A helical minibinder against the flagellar protein FliT

The binder in this study covered a largely helical surface of the flagellar protein FliT from Methylomonas, where nonpolar side chains lay among polar and charged ones. It was a 91-residue minibinder that began with its first helix laid along that surface, supported by a loop and two further helices. All structures and binding outcomes below were predicted by computer, not measured.

Target sequence: MATGPRVDFLAWQERLEQFNAAIKGHITQEDWENLSVLLNDRQAWLEALATMPLAESEKPQAKQFARNVAELDNAFLAQIQQLQAQAKTNQLAFEKGKRALRAYRAG

Starting binder sequence: DDDDDDDDDLFDILMFIILSILVLYGLLVPPEEDDDDNEEIVERYIQTMKYFIKIIRKVWKKRGGKKSPSAEAKLARLERLARAVQARRKQ

Predicted starting complex, target first:
């Protein structure tokens, strides 16, 4: 009861939207270094949220927030995979995709 | 061939996306309530992570076992988190 009794989910959502707008920009510009830094910052923030105590009345909104993040991250993964498919013509290279993603390996 | 750092950055990006989902569904939203959809999402990401690790290790074998030290540490972090999430949801 004495810990943050008012979780401000609107503030959570606003900050998520700021992160995700910047993420989209970095993906479009193929600025992988700055995207990696940004995602590291977002990860630290998300881990801090995961340690917050939640009242029972707050759990449905936290669940909805987790769905929102997962949906956005699925879209980011799809966008990166689409860029990899386009880069098979040697344009993007996706050097990590050559190591890590299925689009680089058929054998 | 002097710009190998982009490979590590893309790997980091994928790692952080997987980690964020595991943190959110494994830690923030416990499994005890109505969670058909949550269990499915977490399971898909755990399987994606396992597949991802397997591919990276297969690539390392083809290159004579050469491993980036930072990639190896990041894979260990992924494996550790996935095991913690699976253990929490199994028990």
């Amino acid at each position: 009861m004495a810990t943050g009794p008012r979780v401000d989910f609107l503030a959570w959502q606003e900050r998520l939207e700021q992160f995700n707008a910047a993420i989209k920009g970095h993906i479009t510009q193929e600025d992988w270094e700055n995207l990696s830094v940004l995602l590291n910052d977002r990860q630290a923030w998300l881990e801090a949220l995961a340690t917050m105590p939640l009242a029972e009345s707050e759990k449905p909104q936290a669940k909805q927030f987790a769905r929102n993040v997962a949906e956005l991250d699925n879209a980011f993964l799809a966008q990166i995979q689409q860029l990899q498919a386009q880069a098979k013509t040697n344009q993007l290279a996706f050097e990590k995709g050559k190591r890590a993603l299925r689009a680089y390996r058929a054998g | 061939d002097d710009d190998d750092d982009d490979d590590d950055d893309l790997f980091d990006i994928l790692m952080f996306i997987i980690l964020s989902i595991l943190v959110l569904y494994g830690l923030l939203v416990p499994p005890e309530e109505d969670d058909d959809d949550n269990e499915e999402i977490v399971e898909r990401y755990i399987q994606t992570m396992k597949y991802f690790i397997k591919i990276i290790r297969k690539v390392w074998k083809k290159r004579g076992g050469k491993k980036s030290p930072s990639a190896e540490a990041k894979l260990a972090r992924l494996e550790r988190l996935a095991r913690a999430v699976q253990a929490r949801r199994k028990q």

Every substitution was made in the binder, and each design was compared with the running best, initially the starting sequence.

Our model estimated that Leu28 to Val diminished binding. Leu28, in the first helix, had rested against the target's Ala50 and Ala62, and the variant could not be placed with confidence. Valine is shorter and branches next to the backbone, so it may have fallen short of these small partners.

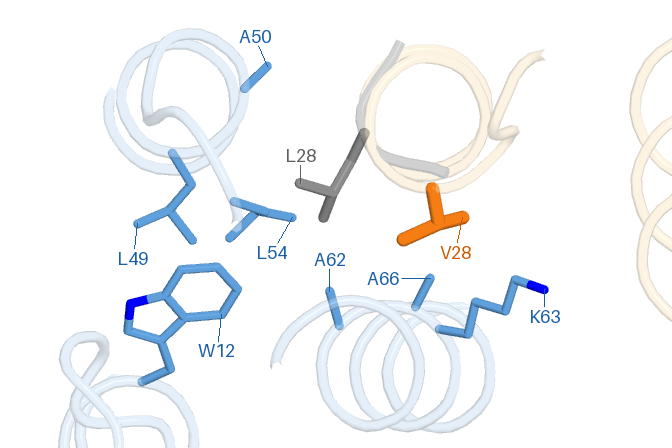
Leu28 to Val near target Ala50 and Ala62, with the old side chain gray, the new one orange and target residues blue. These views use one predicted model apiece and draw its polar contacts as dashes; a bond that most other predictions lack is treated as absent in the text.

Per the model, Leu14 to Ala, Leu28 to Thr and Asn38 to Ala together probably impaired recognition. Leu14 had leaned on the target's Leu77, while Asn38, in the second helix, only grazed its Lys63. No reliable complex emerged. Shrinking both leucines plausibly cost nonpolar contact, though no single substitution could be blamed.

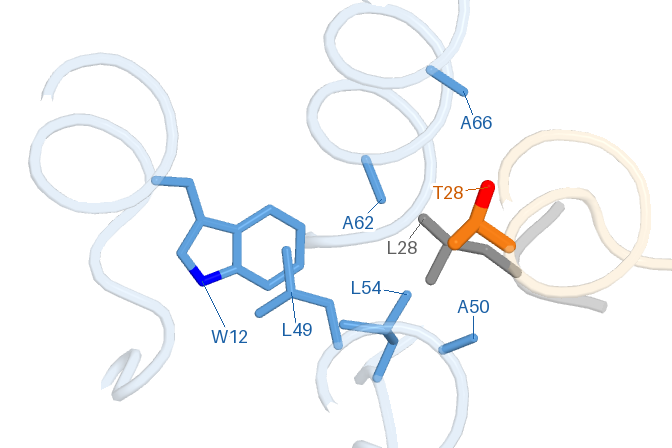
Leu28 to Thr near target Trp12, Ala50 and Ala62.

The Tyr45 to Phe variant was predicted to be a weaker binder than the running best. Tyr45, in the second helix, had formed a hydrogen bond with the target's Asn74. The variant's placement was uncertain, but phenylalanine lacks the hydroxyl, which may have mattered in this particular setting.

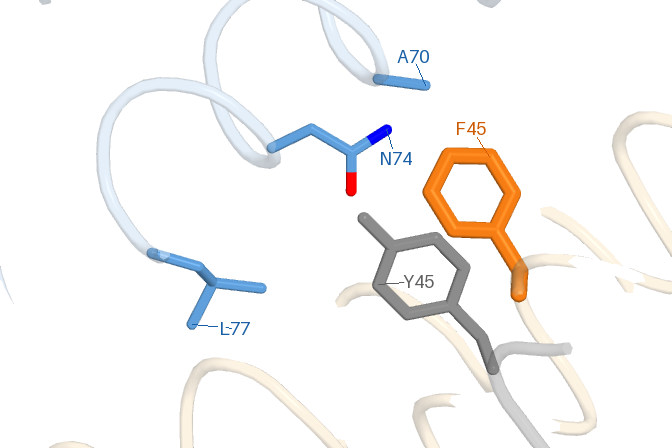
Tyr45 to Phe, overlaid on the earlier pose, near target Ala70, Asn74 and Leu77.

Phe52 to Arg was expected to lower affinity. This second-helix residue had no consistent contact with the target, and the variant found no dependable position, so the contacts left the loss unexplained.

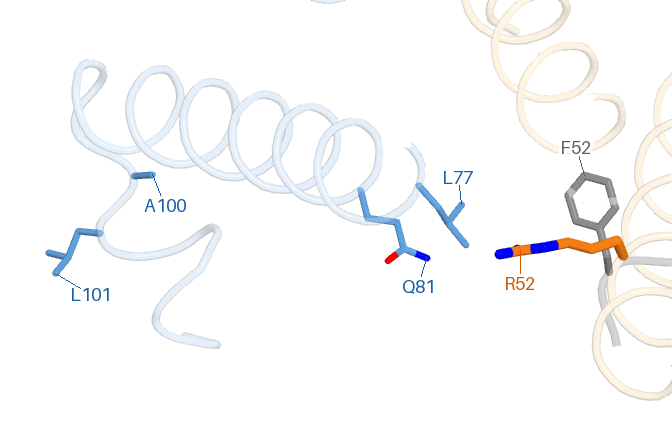
Phe52 to Arg near target Leu77 and Gln81.

Tyr45 to Asn was annotated as affinity-lowering by the model, which could not settle on a complex. Asparagine can form hydrogen bonds but lacks the ring's length and surface. Polarity alone apparently could not replace tyrosine opposite the target's Asn74.

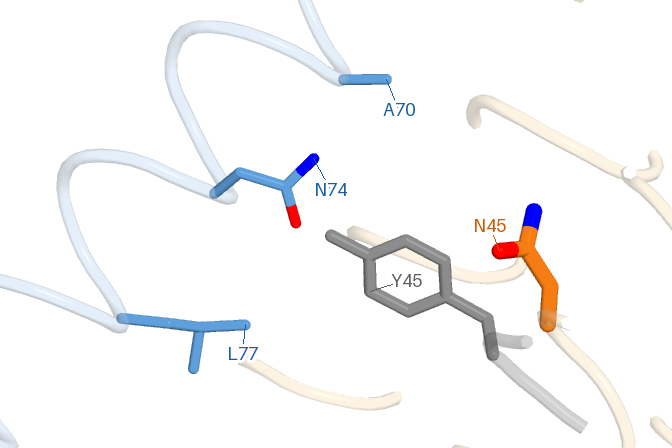
Tyr45 to Asn, overlaid on the earlier pose, near target Ala70, Asn74 and Leu77.

Predicted binding after Ser20 to Phe was worse than that of the running best. Ser20, midway along the first helix, had made hydrogen bonds to the target's Arg42 and Asp73, plus a backbone bond with Gln43. The variant had no trustworthy placement, and a ring was probably too bulky where the helices came so close.

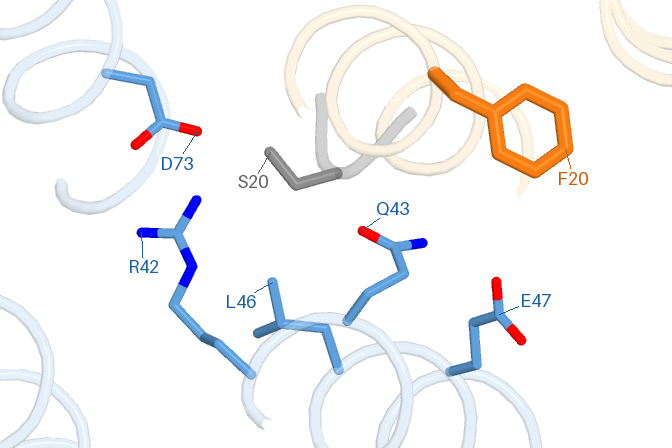
Ser20 to Phe, overlaid on the earlier pose, near target Arg42, Gln43 and Asp73.

Our model estimated that Glu33 to Tyr diminished binding. Glu33, in the loop after the first helix, had sat near the target's similarly charged Glu56. Removing that repulsion might have helped, yet the complex became uncertain, for reasons the contacts did not reveal.

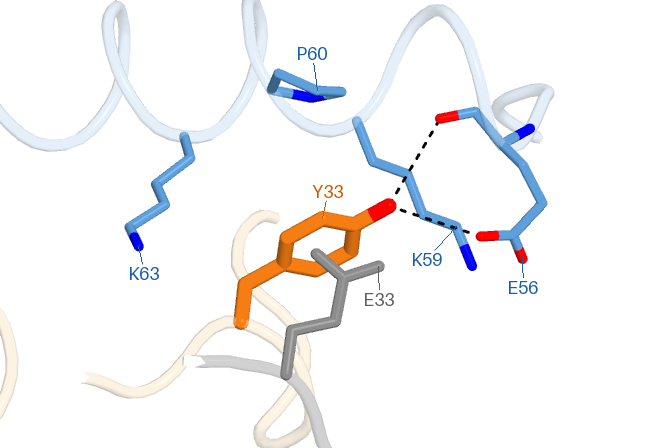
Glu33 to Tyr near target Glu56, Lys59 and Lys63.

Per the model, Leu10 to Ile, Ser20 to Ala and Leu27 to Met together probably enhanced recognition. Leu10 had only brushed the target's Ile80, whereas Ile10 lay against its Trp32 and Gln84. Met27 turned a glancing contact with target Ala50 into a firm one. Ala20 gave up the serine's side-chain bonds but kept the backbone bond with target Gln43. Elsewhere, binder Asp12 and Tyr25 lost hydrogen bonds, and Leu28 left target Ala62. Closer packing toward both ends of the helix may have outweighed these losses, though the credit could not be divided. This design became the running best.

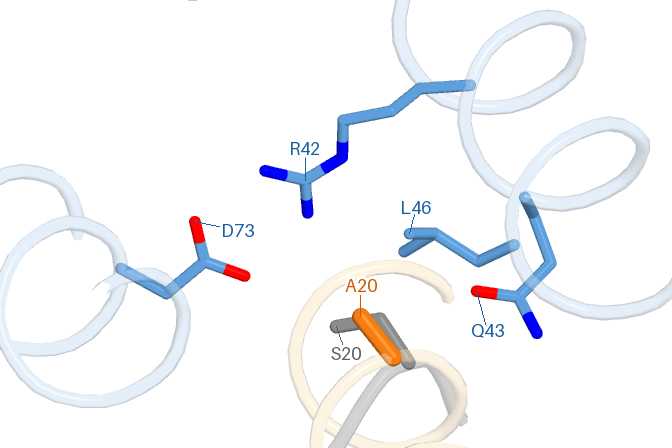
Ser20 to Ala near target Arg42, Gln43 and Asp73.

The Phe52 to Arg variant, built from this new running best, was predicted to be much the weaker binder. Phe52 still had no regular partner on the target, and the variant could not be positioned reliably. A charge here may have disturbed the binder's own packing.

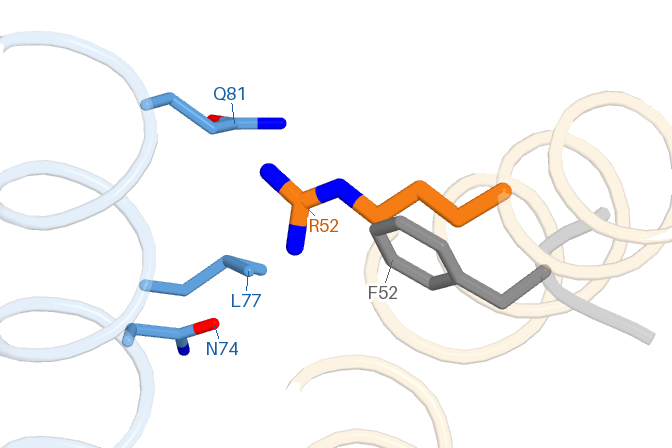
Phe52 to Arg near target Asn74, Leu77 and Gln81.

Ala20 to Thr was expected to lower affinity sharply. Alanine had allowed the backbone bond with the target's Gln43, while threonine yielded no credible complex. Although it restored a hydroxyl, its branch probably crowded a site that had accommodated only alanine and serine.

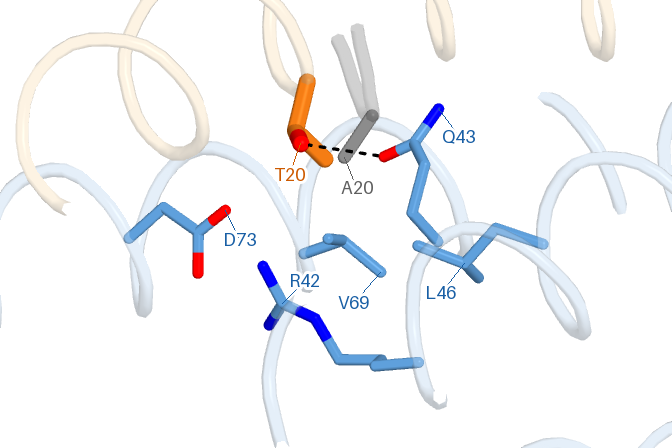
Ala20 to Thr near target Arg42, Gln43, Leu46 and Asp73.

Leu28 to Asn was annotated by the model as strongly affinity-lowering. Leu28 had by then been lying against the target's Trp12 and Ala50, and the variant's position was unresolved. An amide of roughly leucine's size probably suited this nonpolar patch poorly.

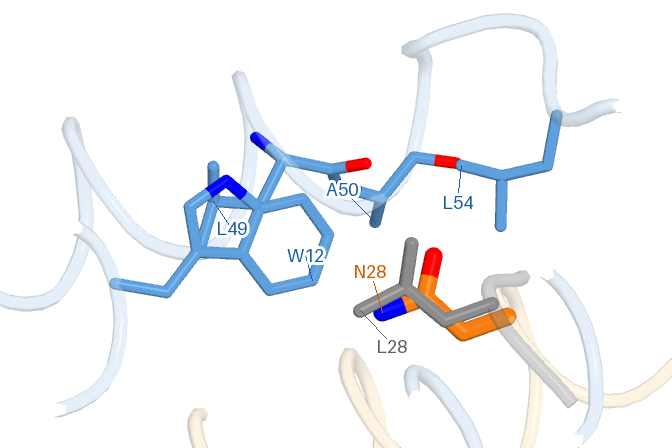
Leu28 to Asn near target Trp12, Ala50 and Leu54.

Predicted binding after Leu24 to Val was better than that of the running best. In the first helix, valine kept the leucine's contacts with target Leu46, Ala66 and Val69 but lost Phe65. The binder shifted, bringing its Ile10 against target Ala93 and its Leu14 against Phe94 and Gly97. Its loop lost the contact of Pro30 with target Lys59, and Glu33 moved away from target Glu56. The gain probably came from this repositioning rather than from local fit. Val24 was carried forward.

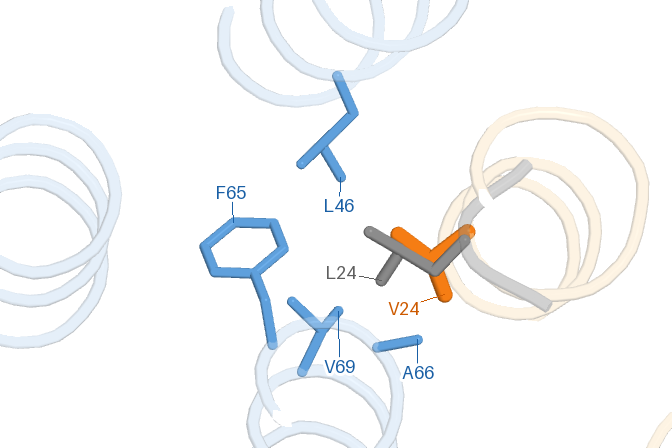
Leu24 to Val near target Leu46, Phe65, Ala66 and Val69.

Our model estimated that Phe52 to Arg diminished binding in this background. Phe52 had come to rest on the target's Gly97 and Ala100, whereas arginine met Leu77. The binder moved again, and its Asp6 reached target Trp32, but the contacts with target Ala93, Phe94 and Gly97 disappeared. The nonpolar ring may have helped sustain that arrangement.

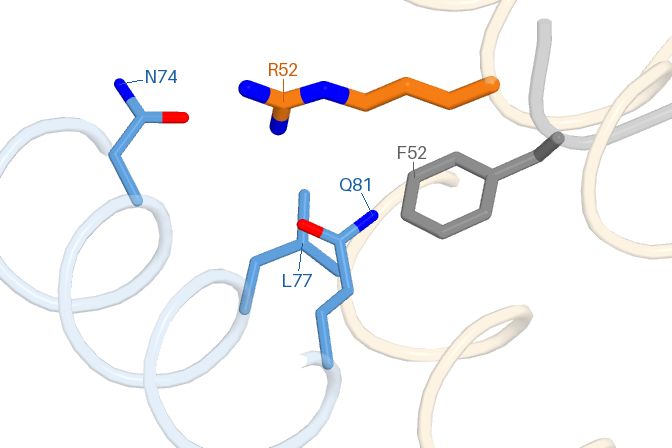
Phe52 to Arg, with the old binder overlaid on the new pose, near target Asn74, Leu77 and Gln81.

Per the model, Phe16 to Ala probably impaired recognition severely. Phe16, in the first helix, had spanned the target's Leu39, Asn40 and Gln43. The variant could not be docked convincingly, presumably because a methyl group could not cover so broad a surface.

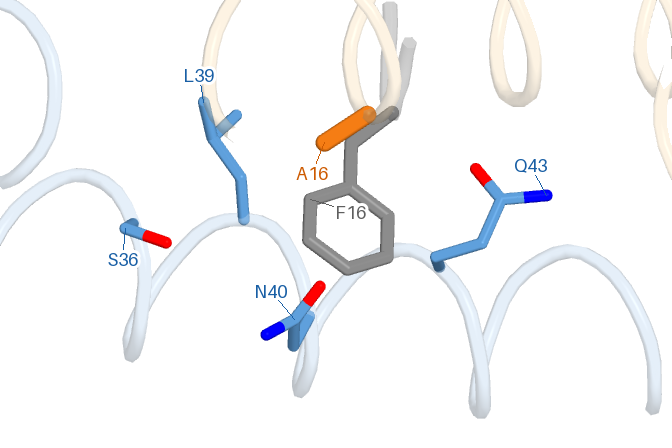
Phe16 to Ala near target Leu39, Asn40 and Gln43.

The variant combining Val24 to Leu, Asn38 to Asp and Tyr45 to Phe was predicted to be the stronger binder. Asn38 had lacked a steady partner, but Asp38 formed salt bridges with the target's Lys63 and Arg67. Tyr45 had been resting on target Tyr104, and Phe45 instead covered Ala70, Asp73, Asn74 and Leu77. The restored Leu24 touched target Ala66 and Val69 but not Leu46. As the binder shifted, it released target Ala93, Phe94 and Gly97, while its Ile21 gained Val69 and its Leu28 gained Leu54 and Ala62.

The charge pairing was an attractive explanation, but it was never isolated. Phe45 had been unfavorable alone, when it replaced a hydrogen-bonded tyrosine, so its value probably depended on context. All three substitutions were carried forward.

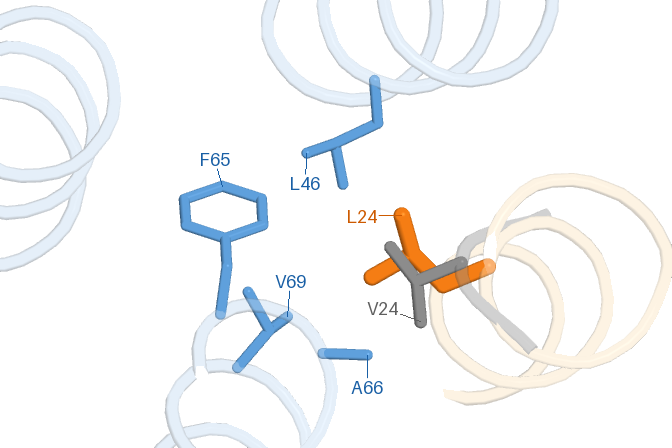
Val24 to Leu near target Leu46, Phe65, Ala66 and Val69.

Val23 to His, Asp38 to Trp and Phe45 to Leu together were expected to lower affinity greatly, and gave no secure placement. Val23, in the first helix, had touched the target's Glu47. Tryptophan could not form the salt bridges of Asp38, and leucine offered less surface than Phe45, but any of the three might have been responsible.

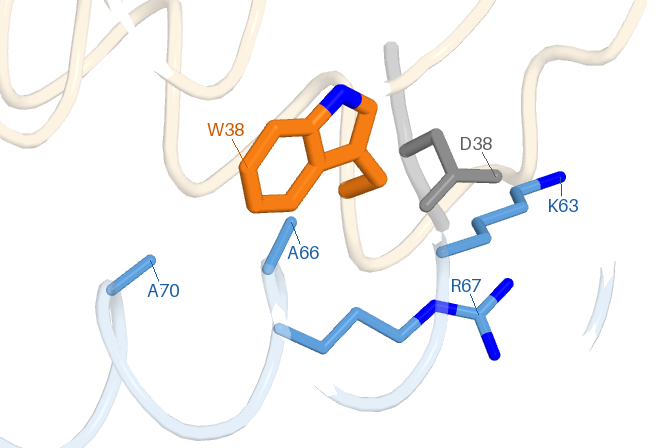
Asp38 to Trp near target Lys63 and Arg67.

The combination of Phe16 to Ala, Val23 to Ala and Val29 to Ile was annotated by the model as strongly affinity-lowering, with the complex left in doubt. It trimmed the side chains facing target Leu39, Asn40, Gln43 and Glu47, and enlarged a loop residue that had touched target Lys63. Ala16 had been very damaging alone and may have sufficed here.

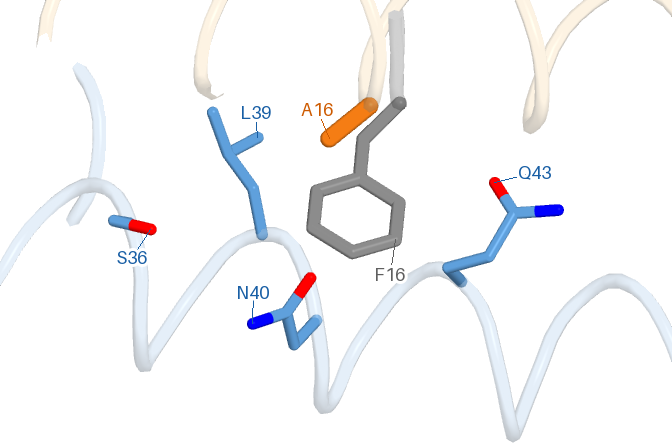
Phe16 to Ala near target Leu39, Asn40 and Gln43.

Predicted binding after Met15 to Ile was better than that of the running best. Neither side chain at this first-helix position touched the target consistently, although binder Phe52 gained contact with target Leu77. The effect was probably indirect, perhaps through packing within the binder. Ile15 was kept.

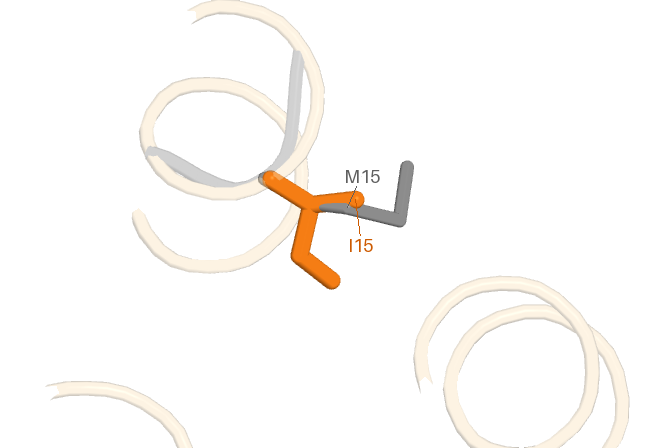
Met15 to Ile, with no target residue near enough to be drawn.

Our model estimated that Leu28 to Val greatly diminished binding in this setting. Leucine had nestled among the target's Trp12, Ala50, Leu54 and Ala62, whereas valine merely skimmed Lys63 and Ala66. Binder Phe45 also lost target Asp73. The shorter side chain seemed unable to fill the patch, and Leu28 stayed.

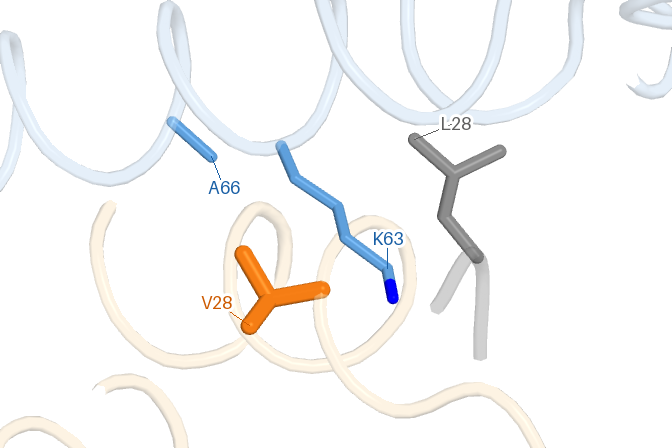
Leu28 to Val, with the old binder overlaid on the new pose, near target Lys63 and Ala66.

The best design overall was the one that introduced Ile15, and it also carried Ile10, Ala20, Met27, Asp38 and Phe45. It was predicted to bind far better than the starting design, through a confidently modelled interface.

Final binder sequence: DDDDDDDDDIFDILIFIILAILVLYGMLVPPEEDDDDDEEIVERFIQTMKYFIKIIRKVWKKRGGKKSPSAEAKLARLERLARAVQARRKQ

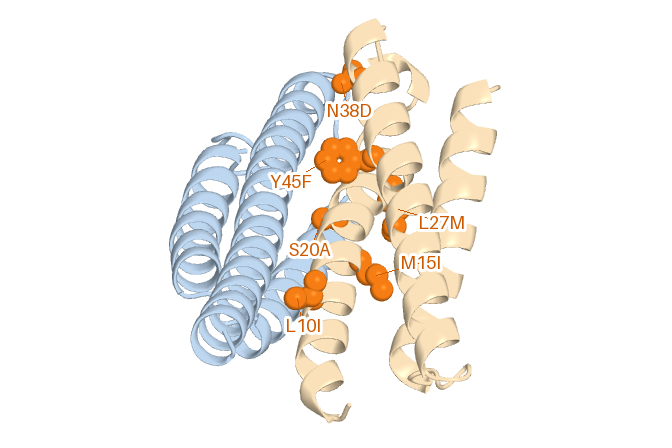
The final complex, with the target pale blue, the binder pale orange and side chains that differ from the start as orange spheres.

Against this target, the predictions favored a first helix with a mostly nonpolar face. Binder Ile10 and Ile13 met target Trp32, Phe16 covered Leu39, Asn40 and Gln43, Ile17 and Ile21 flanked Asp73, and Met27 met Ala50. The clearest preferences were for a large side chain at position 16, a very small one at 20, and leucine's nonpolar reach at 28. Position 24 accepted leucine or valine, depending on how the binder sat.

Beyond that helix, the favored design set acidic Asp35 and Asp38 against the target's Lys63 and Arg67, and Arg77 against its Glu47. It kept aromatic rings at binder positions 45 and 52, facing target Asn74 and Leu77 respectively. The predictions disfavored alanine at 16, branching or bulk at 20, short or polar residues at 28, tyrosine at 33, asparagine at 45 and arginine at 52.